Stepwise changes to a nanobody against a bacterial TetR/AcrR family transcriptional regulator

The target is a bacterial transcriptional regulator of the TetR/AcrR family, a group of largely helical proteins that typically bind DNA. The sequence used here may be one domain of it.

Target sequence: MAKGDRTRADVLGAALSLASTVGLEGLTIGKLAEHVGMSKSGLFAHFSSKDNLGVAILEEARQRFVALVVAPALKYPRGEPRLRALLEHWLAWTKSDFLPGGCIFLSASAELDDRPGAARDTLVASQRDWLGTLTGAARIAIEEGHFREDVDPEQLAMEICSVSYGFHYLGRLLRDPKAEARTKRAVERILAAARPPAAARPPTRVKPAPSATKPSRRRKSAAPTRH

The starting design is a nanobody, a single antibody domain that usually reaches its target through three variable loops, CDR1, CDR2 and CDR3, held on a framework. The model does not settle on a way of docking this design, so its contacts with the target cannot be described at the outset.

Starting design: QVQLVETGGGLVQPGGSLRLSCAASGFISFLSGRGWARQVPGKGLEWVSYINFFDKASYQDSVKGRFTISRDNAKSTVYLQMNSLKPEDTAVYYCATKDADKPGSPGIDSWGQGTQVTVSS

Predicted complex (target, then binder):
């Protein structure tokens, strides 16, 4: 790694990677300083406390998750194709080179679930947003006729999230070489149960992909700022 | 369904500052942009500022350089720091969301009950 003056973003990237293996509680300012080749006082200029470091790591993870998982799914047709894209990109996220310990959100969930504080609150907010994203995609799948109208989109999203915890357990703790295949099978069973009977199912829609609608008001201006 | 609660409004002299807060609860999504609209007396509702799901902020021209939007994800809260306030900033300010998954829709998906900001000597 290069030494010298490093941006806060570069240090956070290293911190995120390290935290994925040693956990947020196992990461200290001192351990991070050693890892990135900085003095402790140099790191304090970026992060004033261990608690602030934990929050910053989770915020960095959130930003990368949105960029790598959530935003790419918008390129897919709405409804079930987008829900599938979310899950496929989530799986790729767990294999990211910067996450040698797998999904930091899943590991941090077990680590922080009984630890009140800003890091826990930050994690909870991100996981509620993820659950809401999956719920929204499921609701749209109902609107598009991909799923039956009697499907509960919140329940379906919760079941998918539960399978992702099983993936982490099987893959990270038990080191089951079939963890990914088992996870994909469980997800397929959930999605298949949500689809209408074949005789009532509408034809798969072929829509022009949205042409990255909203990319050009700066890529990040997909926001609805003008009325 | 999301619930949005605004706080921080009040009476302030021209040139003063206020910080508005908007706490959100209930259903939220990574795809939700969050921001502020205002109802100016005698005028319609207008957008003030937005933070999109990539954390990119945008501002109405009349408030650029004076207002700063930010958010605290741990508290599910967005803030509007309003500096150098002018009498024309007097309005009811509403926190609002816009879901990016609804392209082409101009509307606000959710908003709160509003908080009054009054700038007068």
């Amino acid at each position: 790694m290069a030494k010298g003056d490093r941006t806060r973003a570069d240090v956070l990237g290293a911190a995120l990677s390290l935290a994925s293996t040693v956990g947020l509680e196992g990461l200290t300012i001192g351990k991070l300083a050693e890892h990135v080749g900085m003095s402790k006082s140099g790191l304090f200029a970026h992060f004033s406390s261990k608690d602030n470091l934990g929050v910053a790591i989770l915020e960095e993870a959130r930003q990368r998750f949105v960029a790598l998982v959530v935003a790419p799914a918008l390129k897919y047709p709405r409804g079930e194709p987008r829900l599938r894209a979310l899950l496929e990109h989530w799986l790729a996220w767990t294999k990211s080179d910067f996450l040698p310990g797998g999904c930091i959100f899943l590991s941090a969930s077990a680590e922080l679930d009984d630890r009140p504080g800003a890091a826990r609150d930050t994690l909870v907010a991100s996981q509620r947003d993820w659950l809401g994203t999956l719920t929204g995609a499921a609701r749209i799948a109902i609107e598009e006729g991909h799923f039956r109208e009697d499907v509960d989109p919140e329940q379906l999203a919760m079941e998918i999230c539960s399978v992702s915890y099983g993936f982490h357990y099987l893959g990270r703790l038990l080191r089951d070489p079939k963890a990914e295949a088992r996870t994909k099978r469980a997800v397929e069973r959930i999605l298949a149960a949500a689809r209408p009977p074949a005789a009532a199912r509408p034809p798969t829609r072929v829509k022009p992909a949205p042409s990255a609608t909203k990319p050009s008001r700066r890529r990040k201006s997909a926001a609805p700022t003008r009325h | 369904q999301v619930q949005l609660v605004e706080t921080g409004g009040g009476l302030v002299q021209p040139g003063g500052s206020l910080r508005l807060s908007c706490a959100a609860s209930g259903f939220i999504s990574f795809l939700s942009g969050r921001g502020w609209a205002r109802q100016v007396p005698g005028k319609g509702l207008e957008w003030v500022s937005y933070i999109n799901f990539f954390d990119k902020a945008s501002y109405q021209d009349s408030v650029k350089g004076r207002f700063t939007i930010s958010r605290d994800n741990a508290k599910s809260t967005v803030y509007l720091q309003m500096n150098s306030l002018k009498p024309e900033d007097t309005a009811v300010y509403y926190c609002a969301t816009k879901d990016a998954d609804k392209p082409g829709s101009p509307g606000i998906d959710s908003w709160g009950q509003g908080t009054q900001v009054t700038v007068s000597s």

Residues are numbered sequentially along each chain, not by an antibody scheme. No binding was measured: the structures and the outcomes below are all computed by a structure prediction model. Each step is judged against the parent, the best design so far.

1. Step 1 makes the change N52→D in CDR2 of the starting design. Predicted binding is weaker, and the starting design remains the parent. The change swaps a neutral amide for a negatively charged acid of similar size. Neither version docks in a defined way, so the contacts offer no explanation.

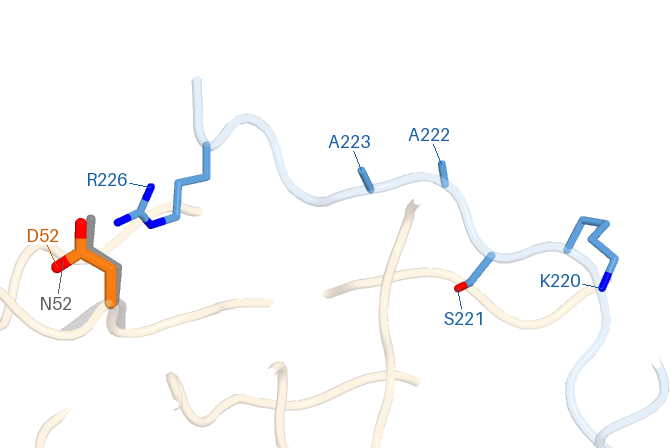
Close-up of N52→D, with the old side chain in gray, the new one in orange and target residues K220, S221, A222, A223 and R226 in blue. These views use one predicted model apiece and draw its polar contacts as dashes; only those that persist from model to model count as bonds in the text.

2. Step 2 turns to CDR1 with S29→F. The variant underperforms the parent in silico and is set aside. A small polar side chain gives way to a large aromatic one, which may be harder to accommodate. With no reliable placement before or after, that remains a guess.

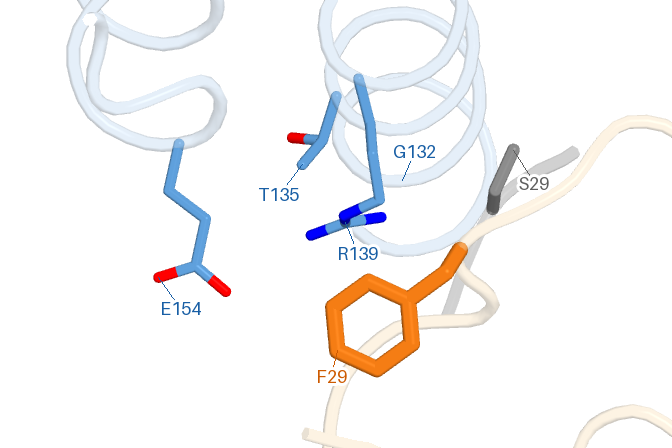
Close-up of S29→F, the old binder laid onto the new pose, with target residues G132, T135, R139 and E154.

3. Step 3 returns to CDR2 with N52→S. Here too predicted binding is weaker than the parent's, and the starting design stays in place. Serine is smaller than asparagine and lacks its amide, whereas the aspartate of step 1 kept the size and added charge. Both replacements lose ground, which hints that asparagine itself is useful here, though the model shows no dependable contact to say why.

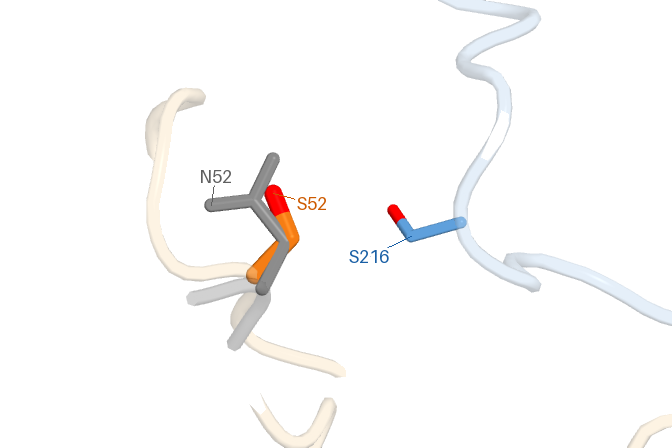
Close-up of N52→S, the old binder laid onto the new pose, with target residue S216.

4. Step 4 makes the change S29→D in CDR1. In silico, the variant underperforms the parent, which is kept. Aspartate brings a negative charge to a position that was neutral. The docking is still unresolved, so the cost of that charge cannot be traced to any particular target residue.

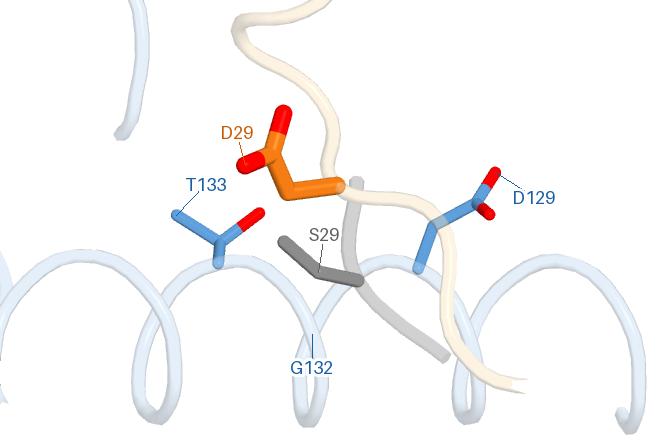
Close-up of S29→D, with target residues D129, G132 and T133.

5. Step 5 replaces a charged CDR2 residue with a neutral one, K56→Q. Predicted binding is essentially unchanged, and the parent is retained. The new glutamine makes no lasting contact with the target. A side chain that does not engage the target would be expected to matter little, although the lysine's own surroundings are undefined.

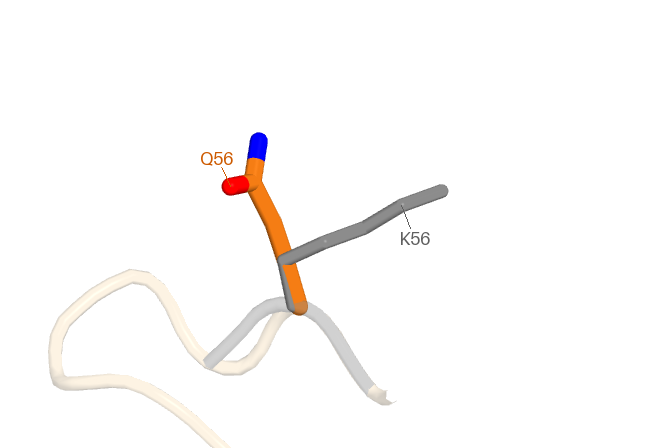
Close-up of K56→Q, the old binder laid onto the new pose, with no target residue close enough to be drawn.

6. Step 6 makes the change Y50→H at the start of CDR2. It performs about level with the parent in silico and is not carried forward. Histidine is a smaller, more polar ring than tyrosine. No trustworthy contact is seen for either residue, so the result says little about what this position needs.

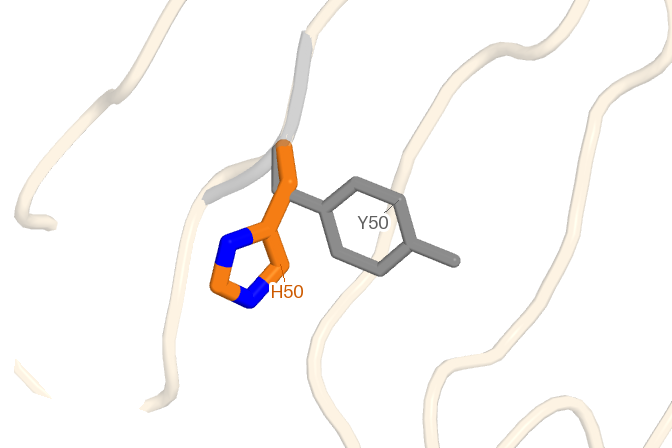
Close-up of Y50→H, the old binder laid onto the new pose, with no target residue close enough to be drawn.

7. Step 7 makes the change I28→T in CDR1. Predicted binding is far stronger, and this variant becomes the new parent. The isoleucine had no defined partner in the starting design; the threonine forms a hydrogen bond with D129 of the target. A likely reason is that threonine's hydroxyl can pair with the acidic D129, while isoleucine's purely nonpolar side chain cannot.

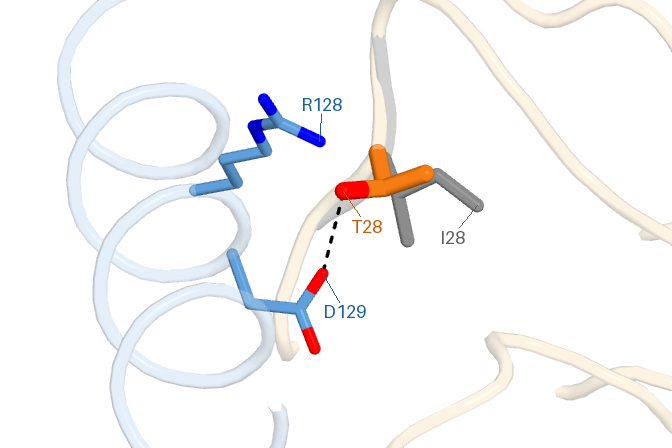
Close-up of I28→T, with target residues R128 and D129.

8. Step 8 makes the change L31→Q, also in CDR1, on the parent that now carries T28. The variant falls far behind the parent in silico and is dropped. In the parent, L31 lies against V70, L74 and T133 of the target. With glutamine the model no longer finds a reliable docking. The probable cause is polarity: V70 and L74 are greasy partners that suit leucine and offer little to an amide.

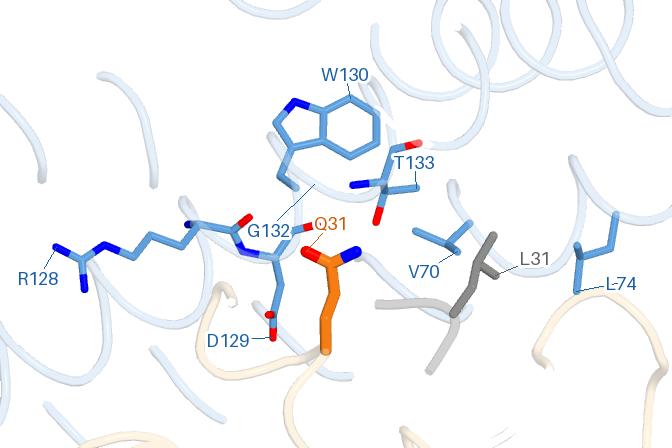
Close-up of L31→Q, the variant laid onto the earlier design's pose, with target residues V70, L74, R128, D129, W130, G132 and T133.

9. Step 9 moves to CDR3 with D101→Y. Predicted binding is far weaker, so the parent stands. There, D101 rests against I140 of the target; in the variant, the docking is no longer well defined. Tyrosine is much bulkier and carries no negative charge. Either difference could be responsible, and the contact with I140 alone does not decide between them.

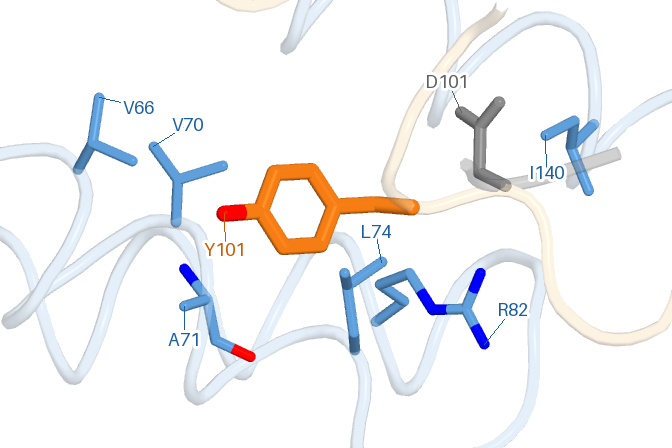
Close-up of D101→Y, the variant laid onto the earlier design's pose, with target residues V66, V70, A71, L74, R82 and I140.

10. Step 10 makes the change S29→T in CDR1. The variant underperforms the parent in silico and is not kept. S29 forms a hydrogen bond with T133 in the parent; T29 instead lies against G132 and T133, and the binder as a whole settles somewhat differently. Threonine keeps the hydroxyl but adds a methyl group, so the slight extra bulk may disturb the fit.

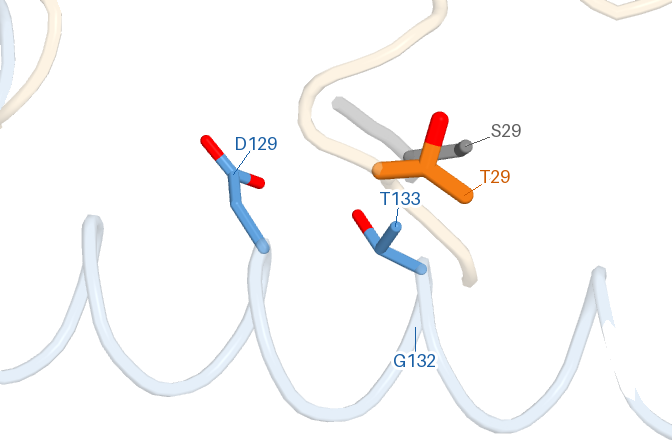
Close-up of S29→T, the old binder laid onto the new pose, with target residues D129, G132 and T133.

11. Step 11 makes the change D55→N in CDR2. Predicted binding is much the same, and the parent is retained. Both the aspartate and the asparagine only graze Q63 of the target, so removing the charge would be expected to have little effect. Nearby, F54 of the binder loses its contact with V66, yet the overall result hardly moves.

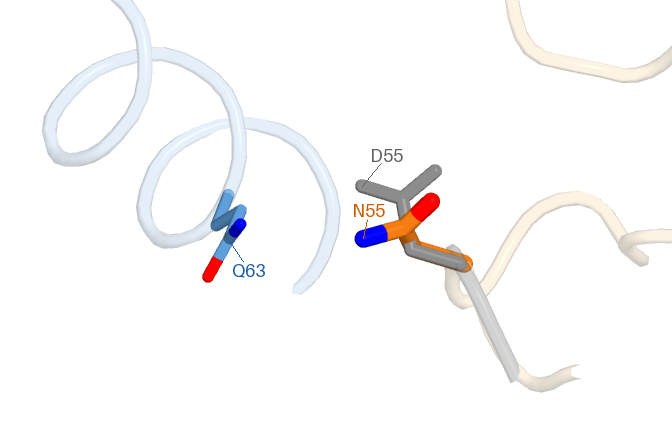
Close-up of D55→N, the old binder laid onto the new pose, with target residue Q63.

12. Step 12 makes the change D101→L in CDR3. Predicted binding is far weaker, and the parent again holds. The contact between D101 and I140 gives way to an unresolved docking, even though leucine is nonpolar and might seem a natural partner for isoleucine. Like the tyrosine of step 9, leucine lacks aspartate's negative charge, so that charge may be what matters.

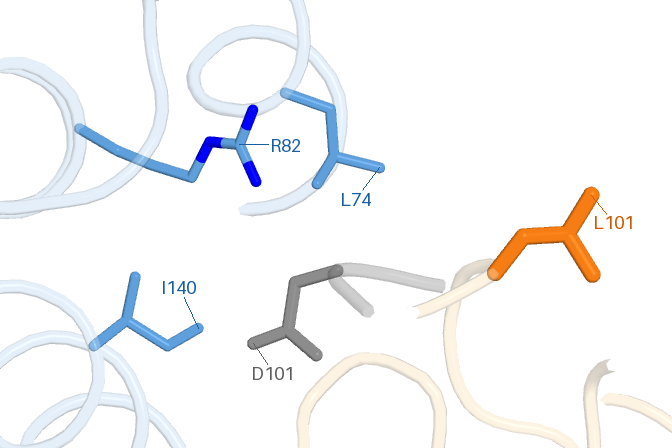
Close-up of D101→L, the variant laid onto the earlier design's pose, with target residues L74, R82 and I140.

13. Step 13 makes the change T28→D in CDR1. The variant underperforms the parent by a wide margin in silico, and T28 is kept. The threonine's hydrogen bond with D129 disappears along with any reliable docking. Aspartate would place a negative charge near the target's own negative D129, and repulsion between them is the likeliest explanation.

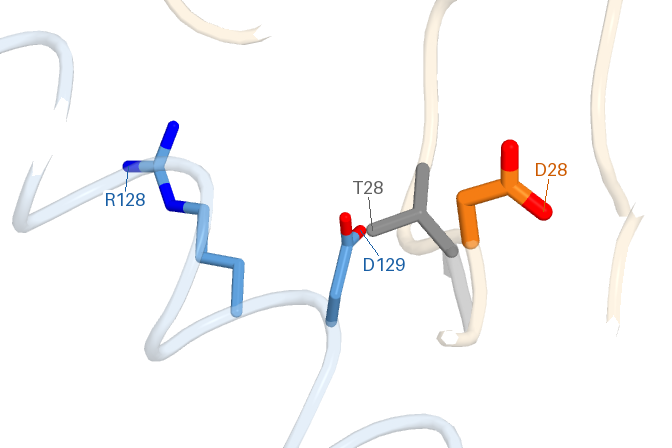
Close-up of T28→D, with target residues R128 and D129.

14. Step 14 makes the change F54→M in CDR2. This one outperforms the parent in silico and takes its place, so the parent now carries both T28 and M54. F54 lies against V66, A67 and A71 of the target; M54 keeps A67 and A71 but gives up V66, as the binder shifts its position. Methionine is nonpolar like phenylalanine but slimmer and more flexible, which may suit the small alanines better.

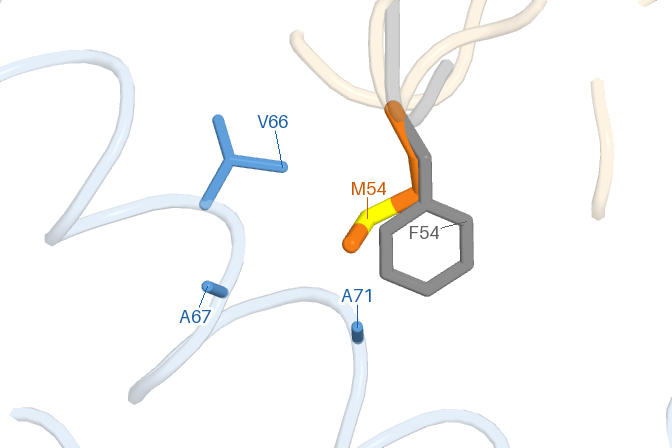
Close-up of F54→M, the old binder laid onto the new pose, with target residues V66, A67 and A71.

15. Step 15 makes the change S29→N in CDR1. Predicted binding is about equal to the parent's, which therefore stays. Serine and asparagine both lie against G132 and T133, and this shared contact may explain the similar result. The binder's position does shift, and D101 loses its contact with I140, without a clear effect on the outcome.

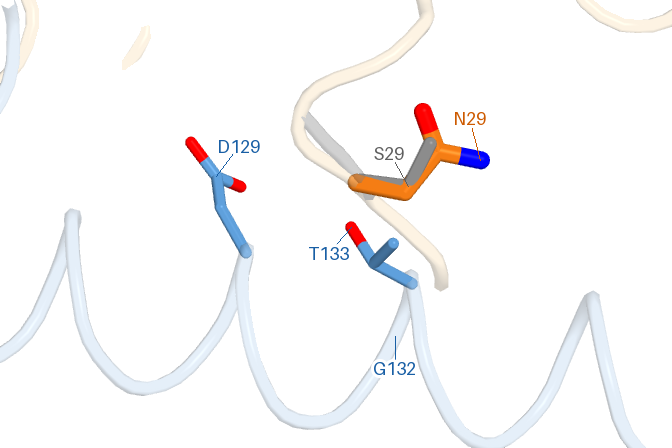
Close-up of S29→N, with target residues D129, G132 and T133.

The best design overall is the parent from step 14, which differs from the starting design by I28→T and F54→M. Its predicted binding is far stronger than the starting design's, and the model has moderate confidence in its interface.

Final design: QVQLVETGGGLVQPGGSLRLSCAASGFTSFLSGRGWARQVPGKGLEWVSYINFMDKASYQDSVKGRFTISRDNAKSTVYLQMNSLKPEDTAVYYCATKDADKPGSPGIDSWGQGTQVTVSS

In this model, F30 of CDR1 makes the broadest contact, reaching R62, F65, V66, V70, S126, D129 and W130 of the target, while its backbone hydrogen-bonds to T133. F27 lies against G132 and T135. In CDR2, F53 meets V66, A71 and L74 beside M54. In CDR3, D101 forms a salt bridge with R82, and its backbone hydrogen-bonds to R78. The framework contributes too: N73 hydrogen-bonds to E59, whereas R71 sits near R62, a pairing of like charges.

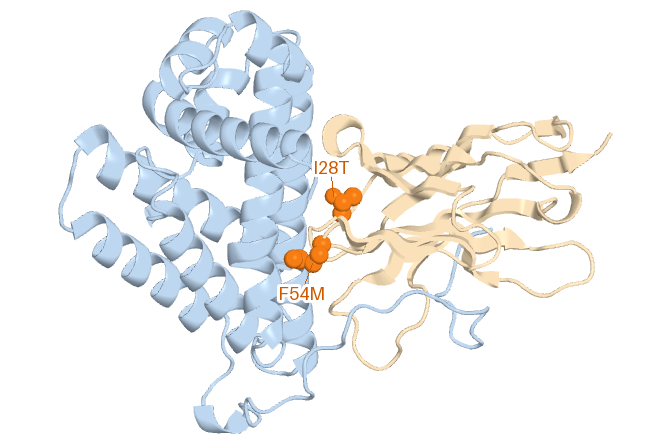
The whole final complex, with the target in pale blue, the binder in pale orange and the side chains that differ from the starting design as orange spheres.

What this target wants from a binder, as far as the predictions go, is a nonpolar surface edged with well-placed polar and charged groups. The nonpolar part faces V66, V70, A71 and L74. They favor leucine over glutamine at position 31 and methionine over phenylalanine at 54; F30 and F53 appear to serve the same surface, but were never varied. Position 28 favors a neutral side chain that can hydrogen-bond to D129: isoleucine lacks that ability, and aspartate adds a clashing charge. Position 29 favors small or modest polar residues, with serine and asparagine about equal; threonine, phenylalanine and aspartate are all weaker, so neither size nor polarity alone accounts for the pattern. Position 101 favors aspartate, plausibly for its charge opposite R82, and both bulky uncharged replacements are best avoided. Asparagine is favored at 52 for reasons the contacts leave open, while 50, 55 and 56 tolerate the single change tried at each. The closeness of R71 to R62 is an untested spot where a different side chain might help.